The target is a HEPN domain-containing protein from an unclassified Roseateles. Its binding site is a mostly helical surface where charged side chains surround tryptophan, leucine and methionine.

Target sequence: MSCRDLLRQAKEQEASPEAHHRLLAGRAYYACYHRCQDWEKTLPHLGSVRPETKGVHQELIDRLRRPHKSCSPDQVKRSKWLGARLIELRNLRARADYQLEDELTEDEAELQVEMAEAVFNRCDWDRSQPR

Starting minibinder, 75 residues: SEEERQALKVELRDLHFALDDAKYKLAQLKVQLKQAERAGSSEEVINRLRSEIAATKARIATLRRQIAAVQRKLQ

The two are predicted to dock like this:
């Protein structure tokens, strides 16, 4: 199952509106996490992880936010942008997982979708626009 | 020329990235407006958010026109 298949499933899930929003938040984040993990492999060198960082999700975010000096200016810009978006996507997913009494609104679900779509477009651009 | 075509492709990429940024900014502003309304925020805060939403929608429309124009040049 591709990373884009995961995103499509999150957008197509039918359940109660609030349950759908929670499932969407989690699935959208994981789709973006894995897509960024794959995109990172196109870089000349991986970015750095802070010494105190724990967990593979935070390690990826650290590397994206701290790109290697060998990266081109465009690679640096995209990498930092992606890391910032993963933080935002993760925050909404965390609300969905841990704040069960908070309403996850339709507007918040739409925000998650728009962030995820932007992440995929950034990662997919070079494949979708061959020279 | 090939140089012109490459420049247009870079421009198209940058425009698409800007469009994506504007679209998620619009979604952010809608969430903020709803939160401000529910919290009973001042009229000044609500009017500022509504103004930012209108400006962002206008920027999206402009970006879409620019993308279409670059795409036509690449045909």
């Amino acid at each position: 199952m591709s990373c884009r298949d995961l995103l499509r499933q999150a957008k197509e899930q039918e359940a109660s509106p609030e349950a759908h929003h929670r499932l969407l938040a989690g699935r959208a984040y994981y789709a973006c996490y894995h897509r960024c993990q794959d995109w990172e492999k196109t870089l000349p060198h991986l970015g750095s992880v802070r010494p105190e960082t724990k967990g593979v999700h935070q390690e990826l975010i650290d590397r994206l936010r701290r790109p290697h000096k060998s990266c081109s200016p465009d690679q640096v810009k995209r990498s930092k942008w992606l890391g910032a978006r993963l933080i935002e996507l993760r925050n909404l997913r965390a609300r969905a997982d841990y704040q069960l009494e908070d309403e996850l609104t339709e507007d918040e679900a739409e925000l998650q979708v728009e962030m995820a779509e932007a992440v995929f477009n950034r990662c997919d651009w070079d494949r979708s626009q061959p020279r | 020329s090939e140089e012109e075509r490459q420049a247009l492709k870079v421009e198209l990429r940058d425009l698409h990235f800007a469009l994506d940024d504007a679209k998620y900014k619009l979604a952010q502003l809608k969430v903020q407006l709803k939160q401000a309304e529910r919290a009973g925020s001042s009229e000044e805060v609500i009017n500022r958010l509504r103004s930012e939403i209108a400006a962002t929608k206008a920027r999206i429309a402009t970006l879409r026109r620019q993308i279409a124009a670059v795409q036509r040049k690449l045909q």

All structures and outcomes here are computed, and none has been measured.

The binder lays its first helix along the site. At one end, its Leu12, Arg13, His16 and Phe17 gather around target Trp125. In the middle, binder Asp20 hydrogen-bonds to target Asn121, and binder Asp21 pairs with target Arg122. Farther on, the helix passes target Leu111 and Glu114. Throughout, residues numbered below 40 are the binder's, and those from 74 up are the target's. Each mutant is made from and compared with the reference, the best design so far, which is initially the starting design.

Suppose Arg13→Ala + Phe17→Asn + Asp20→Glu were introduced into the binder. What would happen to its binding?

Prediction: It would probably weaken greatly. Ala13 loses the arginine's salt bridge to target Asp74, and Asn17 only grazes target Arg78, Arg122 and Trp125, against which the phenyl ring rests. Glu20 keeps the aspartate's contacts, so the damage plausibly comes from the other two mutations.

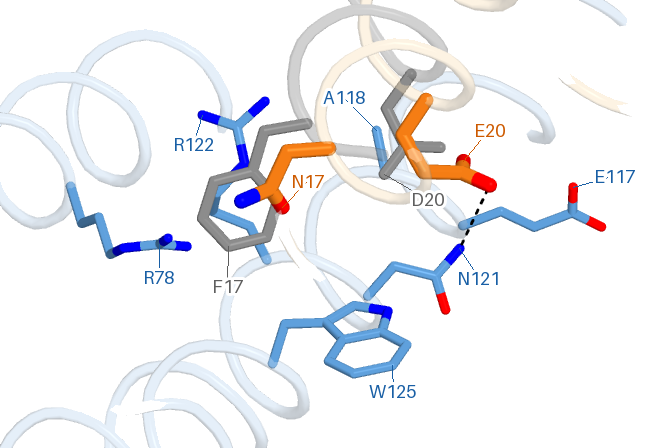
Phe17→Asn and Asp20→Glu, with old side chains in gray, new ones in orange, and target residues including Arg78, Asn121, Arg122 and Trp125 in blue. Only one of the repeated predictions is pictured each time, with dashes for its possible hydrogen bonds; only those that persist from model to model count as bonds in the text.

Would Leu12→Tyr + Asp20→Asn + Ala27→Ile hurt how this binder sticks to the target?

Prediction: Yes, it is expected to hurt. Tyr12 still leans on target Trp125, but Asn20 loses the hydrogen bond to Asn121. The bulkier Ile27 reaches target Glu110, while binder Gln28 and Val31 come away from Leu111. Either the missing bond or crowding at position 27 could be responsible.

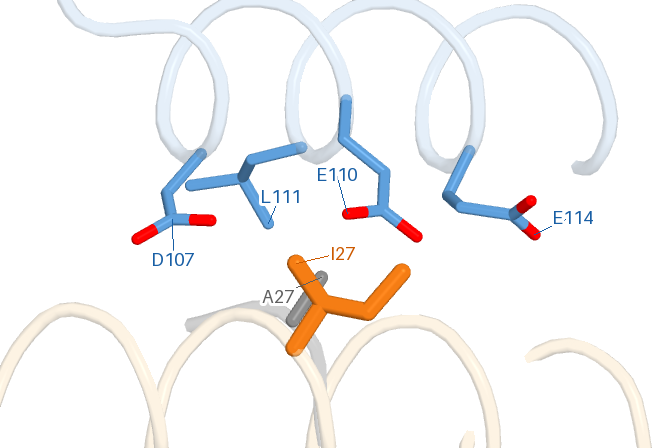
Ala27→Ile beside target Asp107, Glu110, Leu111 and Glu114.

Could you tell me whether Phe17→Ser improves the affinity of this binder for the target?

Prediction: No, computed affinity drops sharply, and the binder can no longer be placed reliably. A phenyl ring offers a broad face to target Trp125 and the long side chains of Arg78 and Arg122. Small, polar serine presumably leaves that space unfilled.

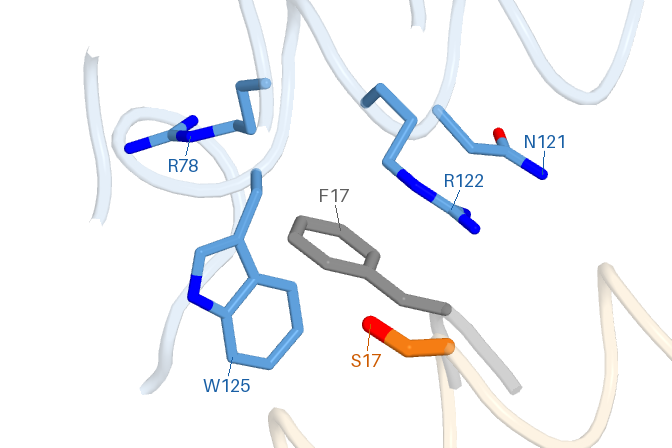
Phe17→Ser among target Arg78, Asn121, Arg122 and Trp125.

Does Phe17→Thr + Val31→Gln + Gln35→Ser help or hurt?

Prediction: It likely hurts a great deal. In the reference, Val31 sits against target Asp107, Glu108 and Leu111, and Gln35 hardly reaches Glu108. The mutant's placement is too uncertain to read new contacts. Losing the ring at position 17 may be enough, although the other mutations could contribute.

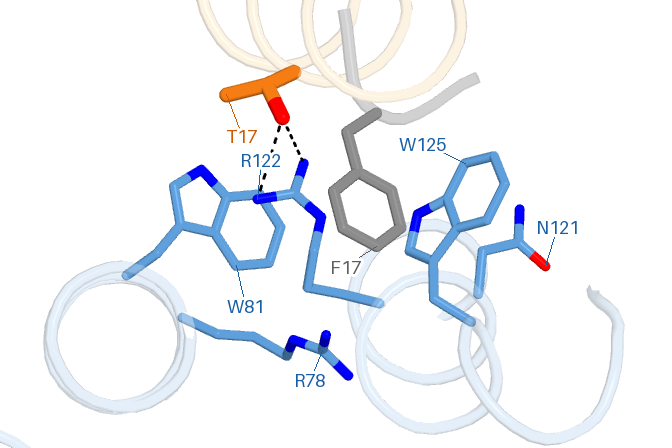
Phe17→Thr with target Arg78, Trp81, Arg122 and Trp125.

Suppose the binder carried Lys9→Tyr + Arg13→Tyr. How would its binding change?

Prediction: It would probably weaken. Tyr9 settles against target loop residues Pro130 and Arg131, which the lysine only brushes. Tyr13 hydrogen-bonds to target Asp74 and Arg78 and stays on Trp125. These additions may fail to repay the lost salt bridge between Arg13 and Asp74, but neither mutation is tested alone.

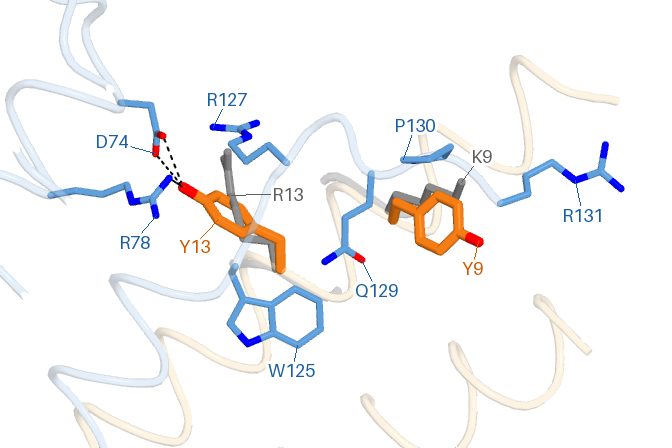
Arg13→Tyr and Lys9→Tyr near target Asp74, Arg78, Trp125, Pro130 and Arg131.

Would Gln6→Phe + Gln28→Met + Arg38→Tyr hurt the binder's hold on the target?

Prediction: No, there is likely no real effect. Position 6 makes no lasting contact either way, Met28 loosens the contact with target Leu111, and Tyr38 gives up a salt bridge to target Glu103. That peripheral bridge seems to be worth little. The reference is unchanged.

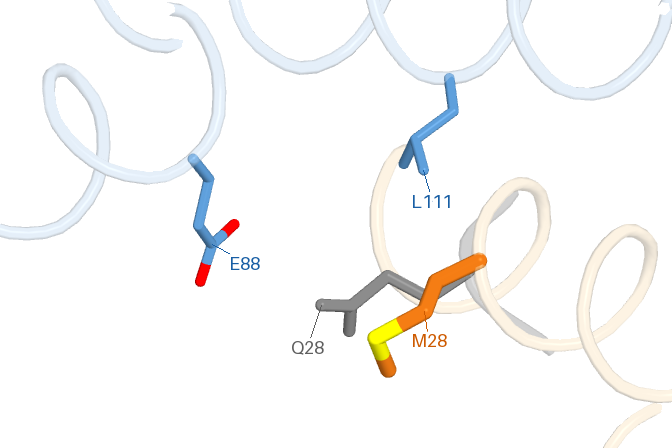
Gln28→Met next to target Glu88 and Leu111.

Can you say whether Lys23→Arg + Tyr24→Glu + Gln28→Lys improves affinity for the target?

Prediction: Yes, modelled affinity improves. Each new side chain finds an opposite charge on the target: Arg23 pairs with Glu114, Glu24 with Arg85, and Lys28 with Glu88. Binder Asp20 also gains a salt bridge to Arg122. Together these appear to outweigh both the loss of the tyrosine's packing against Trp81 and the closeness of Glu24 to the like-charged Glu88. This mutant becomes the reference, with all three mutations kept.

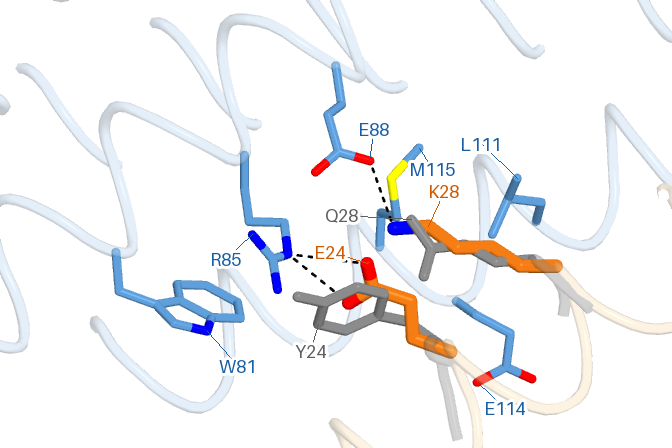
Tyr24→Glu and Gln28→Lys facing target Trp81, Arg85, Glu88 and Leu111.

Does Val31→Tyr + Arg38→Trp help or hurt?

Prediction: It is expected to hurt severely. Tyr31 keeps the valine's contacts with target Asp107 and Glu108 and adds a hydrogen bond to the latter. Trp38 finds no steady partner, though Arg38 now only skims Thr105 anyway. The local contacts do not explain so large a drop, but the distant bridge from binder Asp20 to target Arg122 is lost.

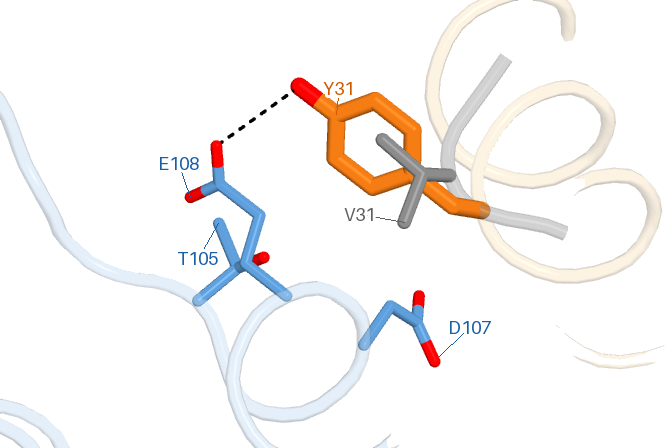
Val31→Tyr beside target Thr105, Asp107 and Glu108.

Suppose Phe17→Asn were introduced on its own. What would happen to binding?

Prediction: It would probably become far weaker. Asn17 hydrogen-bonds to target Arg122 but gives up the ring's packing against Asn121 and Trp125, and binder Asp20 loses its salt bridge. A polar contact seems a poor substitute for nonpolar bulk here, even with the new charged residues farther along the helix.

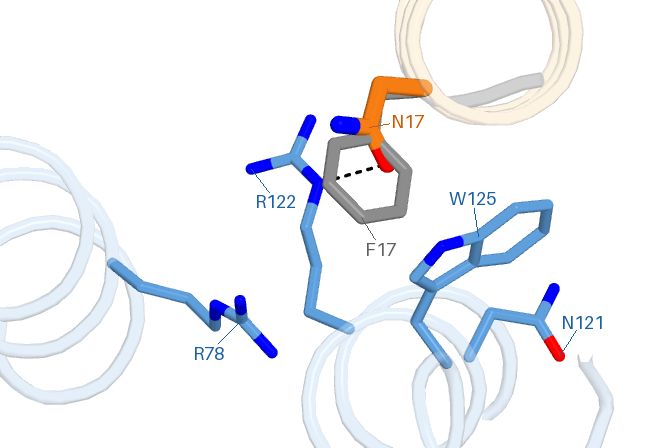
Phe17→Asn among target Arg78, Asn121, Arg122 and Trp125.

Would Lys30→Tyr hurt how the binder sticks?

Prediction: Yes, it is predicted to hurt badly. Lys30 scarcely meets target Asp107, whereas Tyr30 lies against Asp107, Glu108 and Leu111, with the binder sitting differently on the target. The ring may gain its contacts at the expense of the original fit.

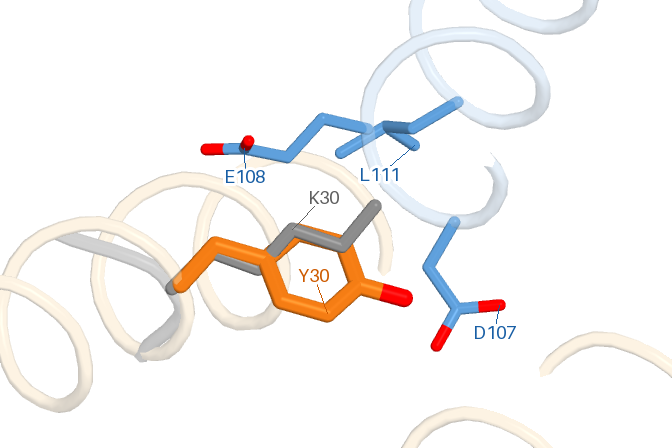
Lys30→Tyr near target Asp107, Glu108 and Leu111, with the old binder superimposed on the new pose.

Could you tell me whether Asp20→Thr + Arg38→His improves affinity?

Prediction: No, computed affinity drops. Thr20 still touches target Ala118 and Asn121, but lacks the aspartate's hydrogen bond to Asn121 and salt bridge to Arg122. Contacts gained by binder His16, Ala27 and Val31 apparently do not compensate. Since position 38 has little contact to lose, the missing carboxylate is the likelier cause.

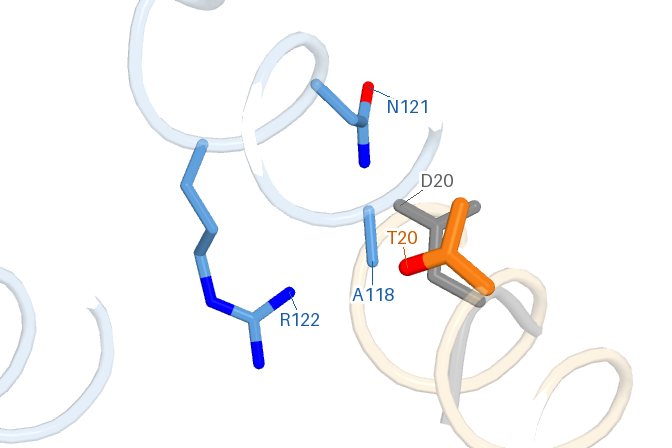
Asp20→Thr with target Ala118, Asn121 and Arg122.

Does Phe17→His + Asp21→Tyr + Arg38→His help or hurt?

Prediction: It likely hurts greatly, and no dependable arrangement of the complex emerges. Histidine brings a smaller, more polar ring to the patch by target Trp125, and tyrosine removes the charge that pairs Asp21 with target Arg122. Both could matter, but their effects cannot be separated.

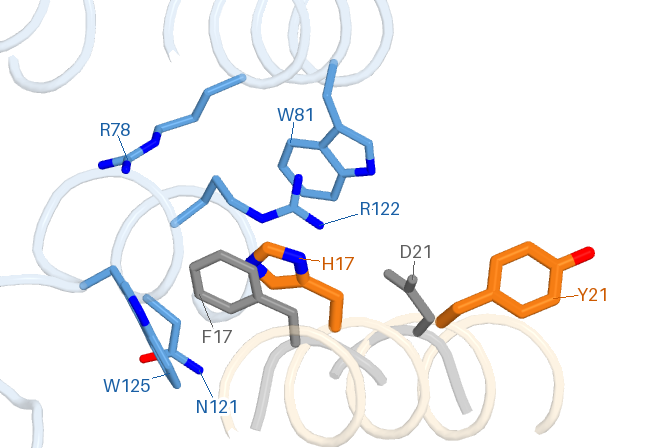
Phe17→His and Asp21→Tyr near target Trp81, Arg122 and Trp125.

Suppose His16→Ser were made in the binder. What would become of its binding?

Prediction: It would likely improve. Like the histidine, Ser16 touches target Trp125, and it adds a hydrogen bond to Asn121. A short side chain with a hydroxyl seems to suit this spot, engaging the target's amide without needing room for a ring. The mutation is carried into the new reference.

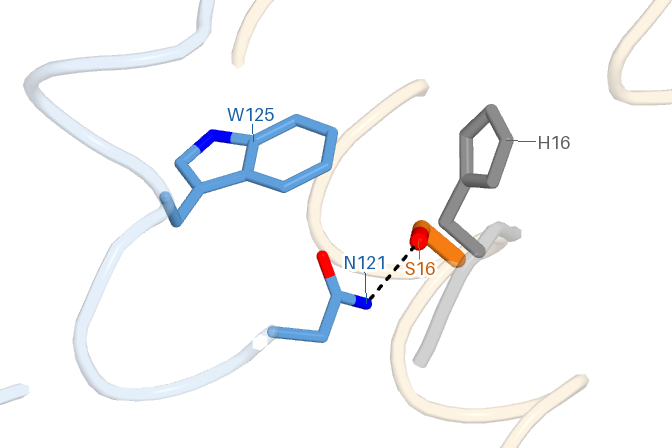
His16→Ser beside target Asn121 and Trp125.

Would Arg13→Ile + Phe17→Tyr + Val31→Tyr hurt the binder's grip on the target?

Prediction: Yes, a large loss is expected, and the binder's position becomes uncertain. Isoleucine cannot replace the salt bridge to target Asp74, Tyr17 adds a hydroxyl to a closely surrounded ring, and Tyr31 has already appeared in a much poorer mutant. The result does not show whether tyrosine alone would be tolerated at position 17.

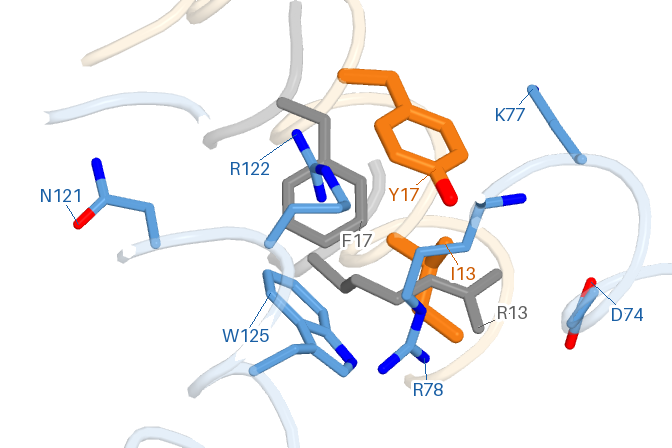
Phe17→Tyr and Arg13→Ile with target Asp74, Arg78, Arg122 and Trp125.

Can you say whether Leu12→Trp + Ala27→Met improves this binder's affinity?

Prediction: No, modelled affinity drops. Trp12 extends beyond target Trp125 to Gln129 and Pro130, and Met27 spreads from Leu111 to Asp107, Glu110 and Glu114. The broader contact does not explain the loss. One possibility is that a larger nonpolar group at position 27, whether methionine or the earlier isoleucine, shields target acids from water, but both mutants also enlarge position 12.

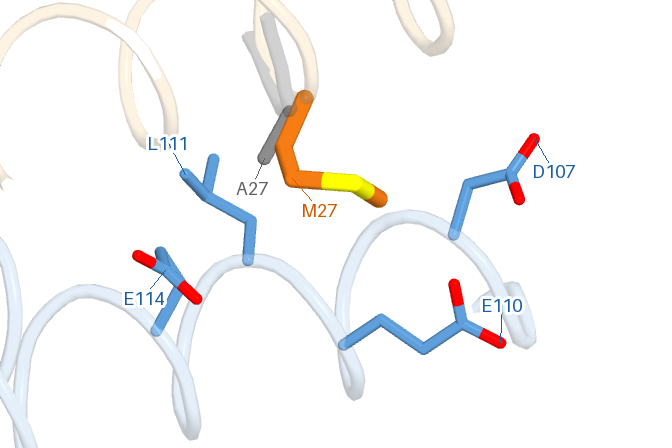
Ala27→Met facing target Asp107, Glu110, Leu111 and Glu114.

Does Glu24→Ile + Lys34→Gly help or hurt?

Prediction: It likely helps. Ile24 gives up the salt bridge to target Arg85, but nestles against Trp81, Glu114 and Met115 and removes a negative charge near Glu88. Nonpolar packing plausibly suits the tryptophan and methionine better, even though binder Lys28 now lies near the like-charged Arg85. Gly34 loses only a glancing contact with Asp107, and its share in the gain is unknown. Both mutations enter the reference.

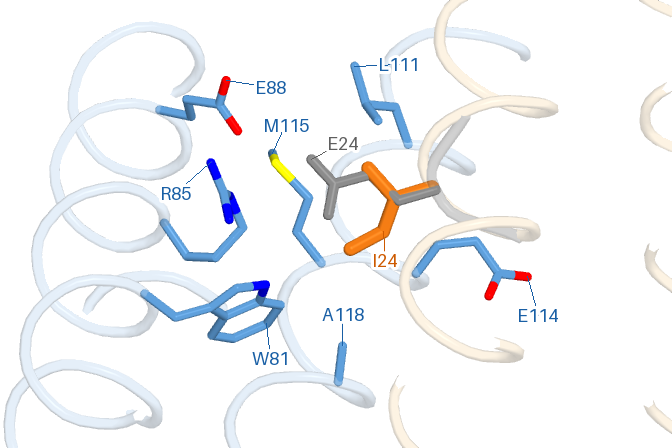
Glu24→Ile among target Trp81, Arg85, Glu88, Glu114 and Met115.

This reference is the best design overall. Relative to the start it carries His16→Ser + Lys23→Arg + Tyr24→Ile + Gln28→Lys + Lys34→Gly, and it is predicted to bind far better, with a confidently modelled interface.

Final sequence: SEEERQALKVELRDLSFALDDARIKLAKLKVQLGQAERAGSSEEVINRLRSEIAATKARIATLRRQIAAVQRKLQ

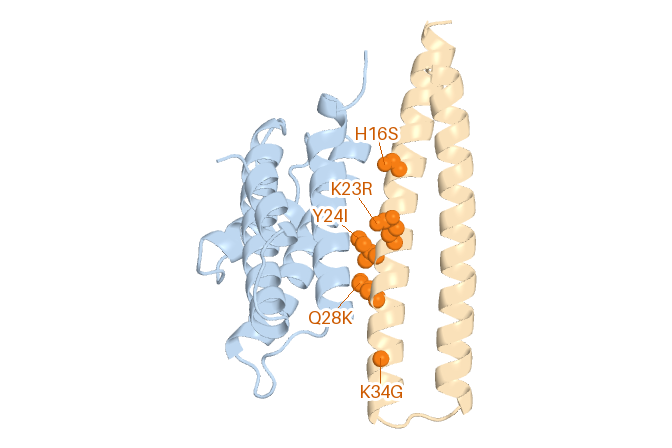
The whole final complex, with the target in pale blue, the binder in pale orange, and side chains that differ from the start as orange spheres.

The predictions favor a helix anchored by phenylalanine at position 17, set against target Arg78, Asn121, Arg122 and Trp125. Every mutant that replaces it fares far worse, including those with serine or asparagine as the only change. Around it, they favor leucine at 12 against Trp125, arginine at 13 for Asp74, a small hydrogen-bonding serine at 16 for Asn121, and aspartates at 20 and 21 for Arg122, with hydrogen bonds to Asn121 and Trp81 respectively.

Farther along, the favored pattern is a nonpolar isoleucine at 24 against target Trp81 and Met115, flanked by positive charges at 23 and 28 that meet Glu114 and Glu88. Compact Ala27 and Val31 cover Leu111. Apart from positions 16 and 17, these preferences rest on combined mutations and are less certain.

The predictions argue against removing the charges at 13, 20 and 21, placing tyrosine at 30, or adding bulk at 12, 27 and 31. On this surface, matched charges and side chains that fit the existing arrangement tend to fare better than larger ones that simply touch more of the target.